Our target is a glutathione S-transferase from Daldinia, or possibly one domain of it: MQPIKIYNGPHGQGPNPWKPIIIAEELGLPYEIVWIPYSEIKSEPYTSLNPNGRLPAMIDPNKNVTLWESGAIINYLITIYDKDLKLTYGDDRLEEKWQLQSWLMFQMSGQGPMFGQKIWFTHIHIEQNLQTAIDRYGNEAKRIMGVVNNSLHKQRQKRGLSDHDPVWLVGDKCTYADLSFVSWNTLLGTIFPGGSLDLEKEFPEYFRWHANMIKRPATKKVLEFREEEISGR

Our starting binder is this nanobody, numbered sequentially rather than by an antibody scheme: QVQLVESGGGLVQAGGSLRLSCVVSGSSFIILRSGWYRQAPGKQRELVAAINIFGQTYYVDSVKGRFTISKDNAKKTVYLQMNSLKPEDTADYFCNLRVLGTSAGEVWGQGTQVTVSS

Predicted starting complex, target first:
Amino acid sequence: MQPIKIYNGPHGQGPNPWKPIIIAEELGLPYEIVWIPYSEIKSEPYTSLNPNGRLPAMIDPNKNVTLWESGAIINYLITIYDKDLKLTYGDDRLEEKWQLQSWLMFQMSGQGPMFGQKIWFTHIHIEQNLQTAIDRYGNEAKRIMGVVNNSLHKQRQKRGLSDHDPVWLVGDKCTYADLSFVSWNTLLGTIFPGGSLDLEKEFPEYFRWHANMIKRPATKKVLEFREEEISGR
Amino acid sequence: QVQLVESGGGLVQAGGSLRLSCVVSGSSFIILRSGWYRQAPGKQRELVAAINIFGQTYYVDSVKGRFTISKDNAKKTVYLQMNSLKPEDTADYFCNLRVLGTSAGEVWGQGTQVTVSS
């Protein structure tokens, strides 16, 4: 099997390419990270792979598929390569199978964009003192975390789980829906600097859920690799 | 830990030039935005110039056309070239960084004094 190509930005600083990379590693798929500078993503040839001029894009040479959007890439990898249903549910659990899609779309439309805007206005935007924008995106980021935290709590209650038991967004195992949040969660210290978020106190289910995901061997390996790439700057 | 050291300050005649340097050390970080702030005696600290990870720049109106911010990512160094200096540029100059990584946050230097004599 030829490696699946996944395009990533300089030193792995952006979180979205790591979403499908975590899935590929969890499934044991061969993949190759293609590093591309930000100066090249807004023009040809890259825009032929991703017309939005953002990262990631994927090329699967085994199936002759080129794809963009981190969520679409996750769906592709799961559909084509998760034959053993390691990270998903089958048609015998139809409602749960489709509820995974709701959570993936929520990560794509909620977590990623709102966390990203908080980082942009706080740390990157060259104009200063846009405090109302910073506050708006900080508040929305916490609201989104609250939705996840409350849903995890309801799952814990519904399934009769103790505080020591892992709990997942859908059903009884970690899926691609849970894992899609990991790379953006690693940026919470940047999103809420200076102790402005006490994750364990404010969102205890979220805290435990993230801790349980990052200790998975494949996910841990990817996050350690990303850490090494950031350090090499 | 991220640490930074400013240098290049000193005494200069009006009309002269200075180049400030901010050398960044440490591991496990990406610089999202770099800035030079200044603080004159009895005044509040003000942003003088900034440059972000995409190369966009900001300059306060009083220094436009005279000061240039730049960076050398390989050397992890941020520069402020100050030309056509005026007595009102006299201040302590501070490097500020916004960083991403295991050392996330905002980092300040201890400052370097610039004195412009008339």

The site includes a target helix carrying H123 and I124, which runs into a loop from H125 to Q128. The nanobody also reaches target Q13, L187 and T190, and I230 and S231 near the C-terminus. Every structure and binding effect I describe is computed, not observed. We build each mutant on the best design so far, the incumbent, and compare the two.

We begin with I30L in CDR1, plus R98H and A104G in CDR3. I'd call this mutant a predicted winner for binding. Binder R98 simply rests against target H123, whereas H98 also hydrogen-bonds to it and to the T122 backbone. L30 keeps target Q13 but lets go of I230, and G104 only grazes the surface. The histidine's bonds are a plausible explanation, though the substitutions aren't tested separately. All three go forward.

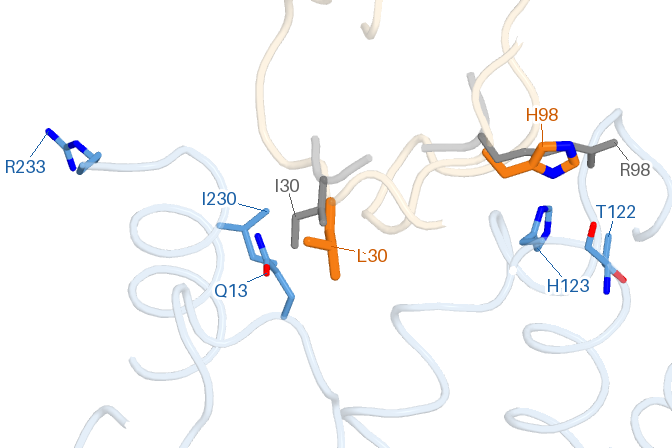
I30L and R98H near target Q13, T122, H123 and I230, with old side chains gray, new ones orange and target residues blue. Each close-up shows one of several predicted models, with close polar atoms joined by dashes; a bond that most other predictions lack is treated as absent in the text.

Next come S28N in CDR1 and T102S in CDR3. Versus the incumbent, this mutant is predicted to bind about equally well. Binder position 28 trades a hydrogen bond to target E227 for contact with S231, while position 102 stays marginal with either side chain. The incumbent stands.

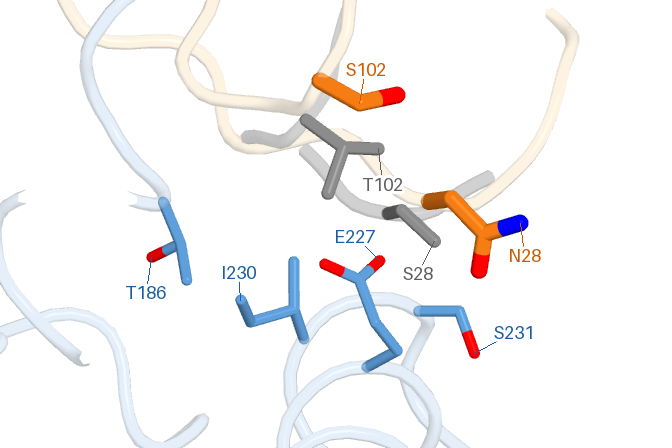
S28N and T102S near target T186, E227, I230 and S231.

Now we pair S28N with its neighbor F29D. It would seem that they leave predicted affinity higher. This time binder N28 nestles against target H11 and I230 and hydrogen-bonds to the E229 backbone, while its own backbone bonds to Q13 and the I230 backbone. Binder L30 gains target Y38, though H98 loses its bond to T122. D29, like the phenylalanine before it, hardly meets the target. Since N28 makes none of these bonds in the previous mutant, I suspect D29 helps the loop settle differently. We keep both.

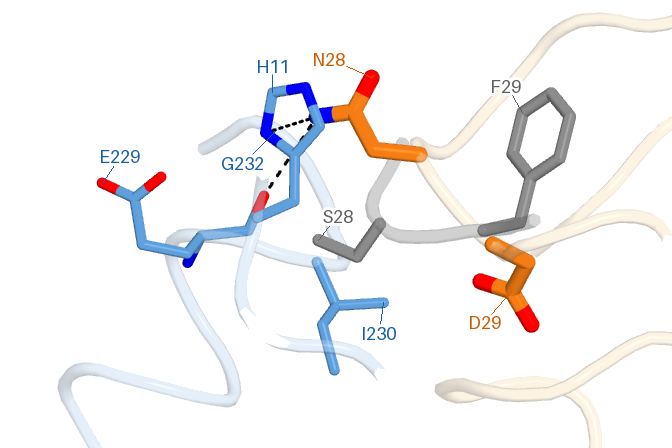
S28N and F29D near target H11, E229, I230 and G232, with the old binder laid onto the new pose.

Take L30F, F54N and G105P, one in each CDR. In the model, they appear to have no real effect on binding. Binder F30 meets target Q13 and Y38 just as leucine does. N54 gives up the aromatic ring's contact with target W120 and I124, while P105 settles against H123, T190 and P193. Gain and loss may cancel, and we keep the incumbent.

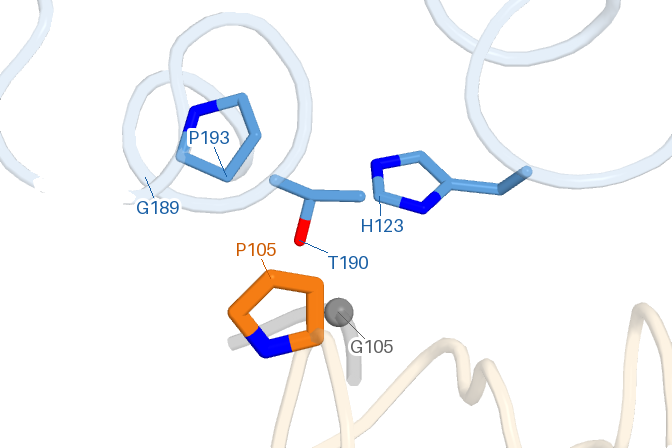
G105P near target H123, G189, T190 and P193.

Following S27Q and R33F, both in CDR1, the nanobody is expected to bind less tightly. Binder R33 hydrogen-bonds to the backbone of target T122 and H125. Phenylalanine can lie against I126 and Q128, but its ring has no donor to offer backbone carbonyls. Q27 also loses serine's contact with target S231, so the cost may be shared. We leave both behind.

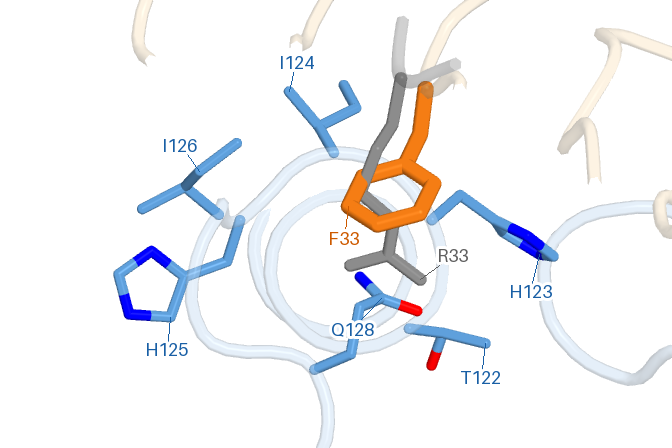
R33F beside the target stretch from T122 to I126, and Q128.

The combination of G55D and Y58L in CDR2 with G101S in CDR3 is likely a wash for predicted binding. Binder position 55 has no lasting contact either way. L58 holds target I126 but loses Q128, which binder R33 and Y37 pick up, and the S101 backbone bonds to target T190. The tyrosine seems replaceable, but the incumbent stays.

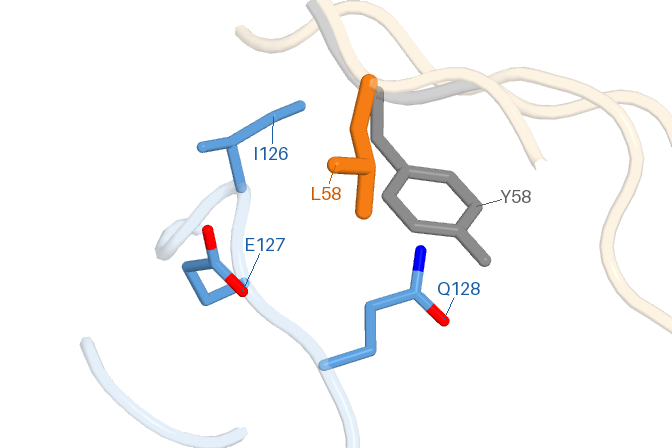
Y58L near target I126, E127 and Q128.

Then we have N28K and L30Q in CDR1, with T57R in CDR2. I'd call this one a predicted loser for binding. Binder K28 merely brushes target I230 and S231, and the asparagine's hydrogen bonds are gone; a long, flexible lysine may not fit where a compact amide does. Q30 bonds to target Q13 but loses Y38, and position 57 remains peripheral. None is kept.

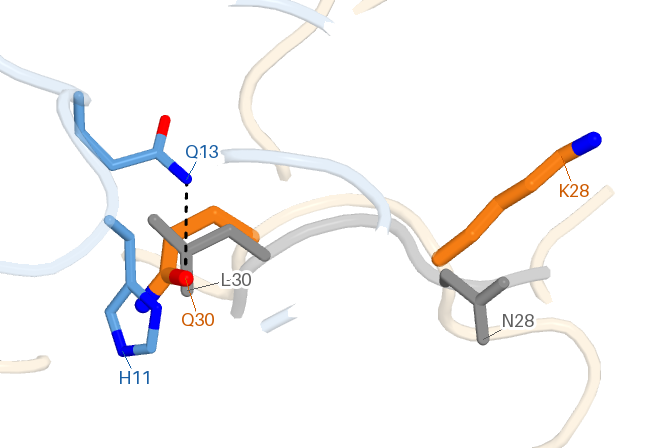
N28K and L30Q near target H11 and Q13, with the old binder laid onto the new pose.

Consider A50T and F54Y in CDR2, with L100G in CDR3. Versus the incumbent, the mutant is predicted to bind far worse. Binder T50 gains a bond to the backbone of target I126, and Y54 keeps W120 and I124. But glycine has no side chain to replace L100 against target Q13 and L187. The pose shifts, and binder N28 loses much of its hold. I suspect the missing leucine, though it isn't isolated, and we discard all three.

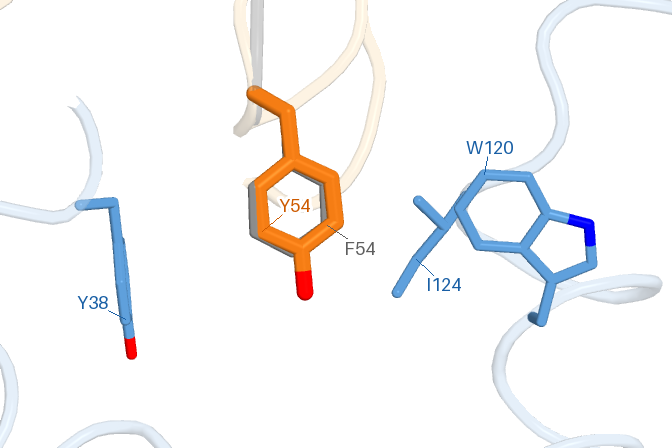
F54Y near target Y38, W120 and I124, with the old binder laid onto the new pose.

Here is N28K with G101D. It would seem that this pair leaves computed affinity lower. Binder K28 leans on target S231 without the asparagine's bonds, and L30 slips off Y38. The D101 backbone gains a bond to target T190, apparently too little to compensate. The incumbent holds.

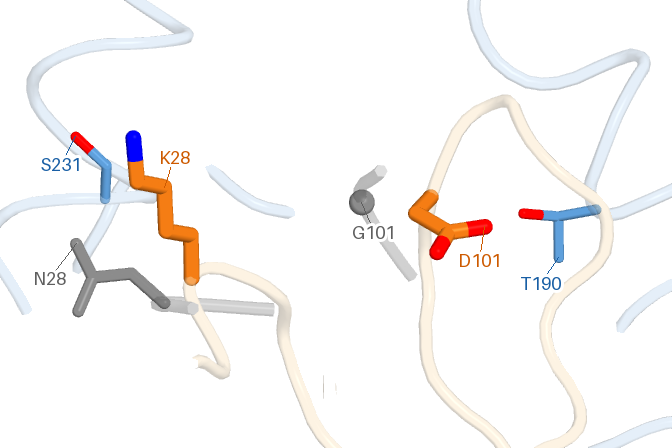
N28K and G101D near target T190 and S231, with the old binder laid onto the new pose.

D29N in CDR1 and N52W in CDR2 appear to impair predicted binding severely. Locally, little looks amiss: binder N29 gains contact with target I230, and W52 still bonds to the I124 backbone while touching I124 and I126. But binder R33 loses target H123 and its bonds to T122 and H125. My inference is that the bulky indole disturbs the arginine's place on this stretch. Neither goes forward.

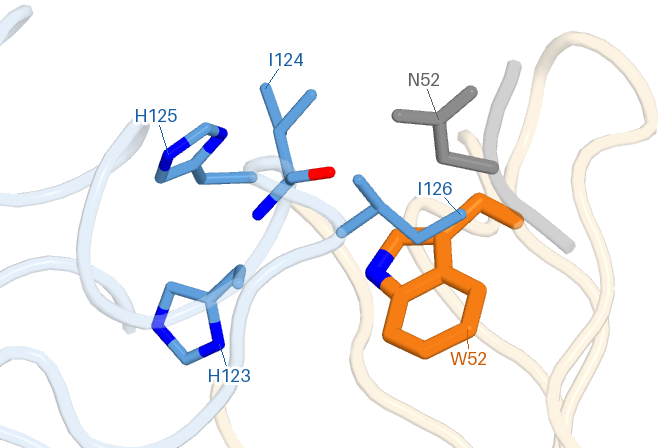
N52W beside target H123, I124, H125 and I126.

Following F54D and Y58K, both in CDR2, the nanobody is expected to bind more tightly. Binder K58 keeps target I126 and forms a salt bridge with E127, a charge pairing tyrosine cannot make. Binder R33 and framework Y37 engage target Q128 as L47 releases it. D54 gives up target W120 and I124. The salt bridge is the likeliest source of the gain, since the earlier, neutral Y58L mutant shows the same new Q128 contacts, but D54 could contribute. This is our new incumbent.

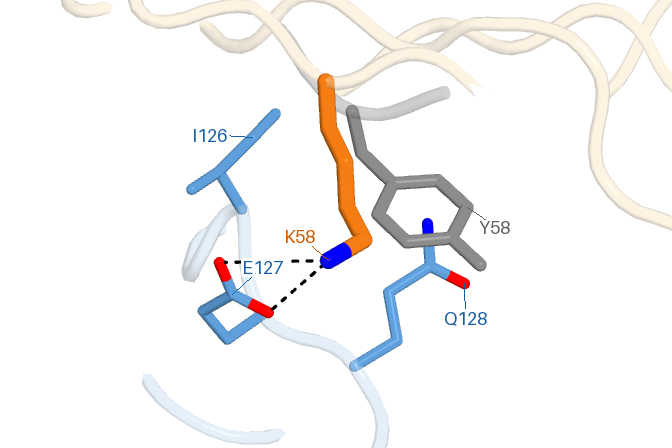
Y58K near target I126, E127 and Q128.

N28L in CDR1 with G104Y in CDR3 is likely a large setback for predicted binding. Leucine is close to asparagine in size but lacks its polar amide, and binder L28 only skims target Q13, I230 and R233, without the old hydrogen bonds. Y104 finds no stable partner, and binder T102 loses target I230. We drop both.

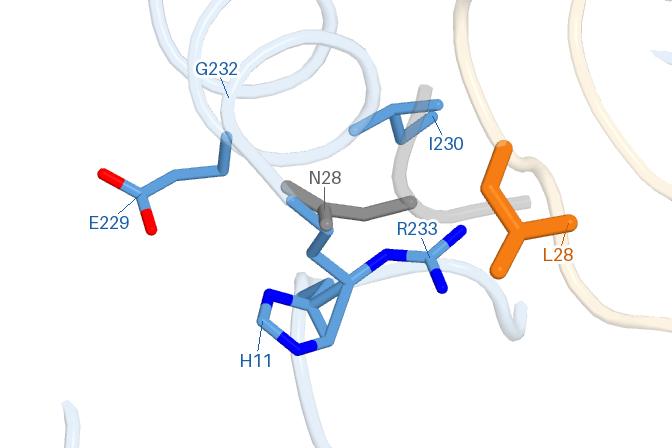
N28L near target H11, E229, I230, G232 and R233.

What about N28L with R33Y? I'd call that a loser for binding, as modelled. Binder L28 again loses the asparagine's bonds. Y33, like phenylalanine earlier, lies against target I126 and Q128 without bonding to T122 or H125, so a hydroxyl seems no substitute for arginine's guanidinium. The contacts don't explain why this drop is smaller than the previous one. The incumbent stays.

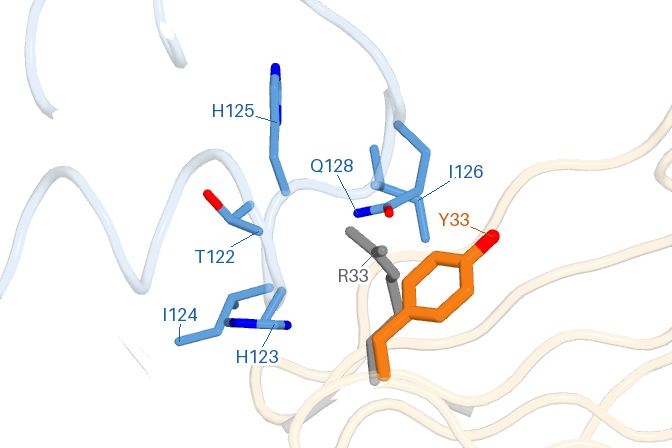
R33Y beside the target stretch from T122 to I126, and Q128.

Now take I53L in CDR2 and G101V in CDR3. Versus the incumbent, predicted binding is about the same. Binder position 53 only grazes target I124 either way. V101 takes up target Q13 and L187, while binder L100 leaves Q13 and gains I119 and T190. This looks like a reshuffling of contacts, and we don't adopt it.

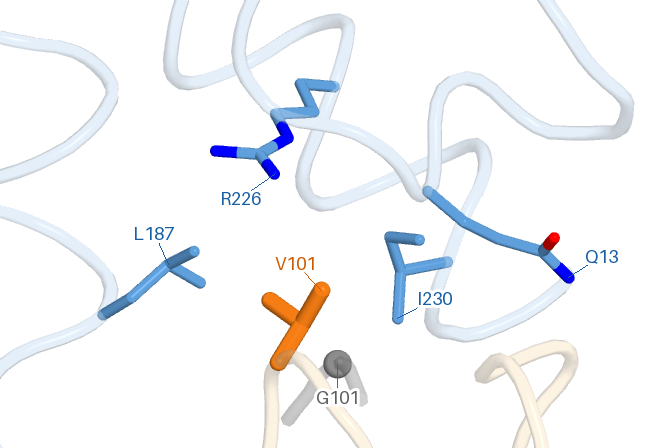
G101V near target Q13, L187, R226 and I230.

We turn to L30A and L32Y in CDR1, with N52L in CDR2. It would seem that they leave predicted affinity far lower. The mutant cannot be placed reliably on the target, so I can only describe what is replaced: binder L30 against target Q13 and Y38, L32 against H123 and I124, and N52 bonded to the I124 backbone. Any of these could matter, and we keep none of the substitutions.

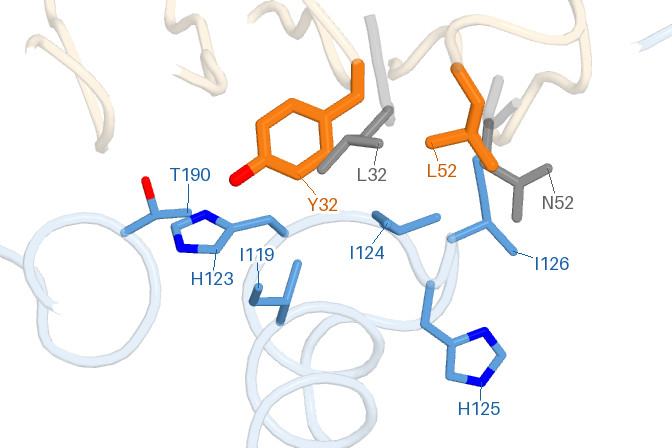
L32Y and N52L near target I119, H123 to I126, and T190.

The best design overall carries S28N, F29D, I30L, F54D, Y58K, R98H and A104G. It is predicted to bind far better than the start, with a confidently modelled interface: QVQLVESGGGLVQAGGSLRLSCVVSGSNDLILRSGWYRQAPGKQRELVAAINIDGQTKYVDSVKGRFTISKDNAKKTVYLQMNSLKPEDTADYFCNLHVLGTSGGEVWGQGTQVTVSS

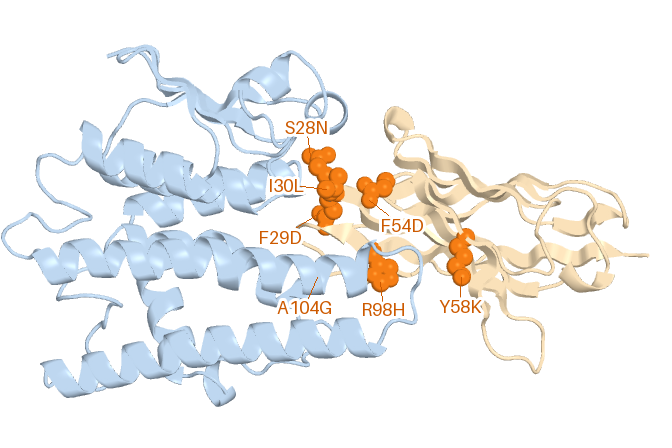
The whole final complex, target pale blue and binder pale orange, with side chains that differ from the start as orange spheres.

So what does this target want? Remembering that our substitutions always come in groups, the predictions favor polar side chains that bond to its backbone: binder N28, alongside D29, at target E229 and I230; R33 at T122 and H125; and a compact N52 at I124. They also favor binder H98 bonding to target H123, and a positive K58 opposite E127. Around these, they favor retaining leucines at binder 30, 32 and 100, against target Y38, I124 and L187 respectively. An aromatic at binder 54 seems dispensable, and 101 looks fairly tolerant. What the predictions argue against is lysine or leucine at binder 28, aromatics at 33, tryptophan or leucine at 52, and stripping 100 down to glycine.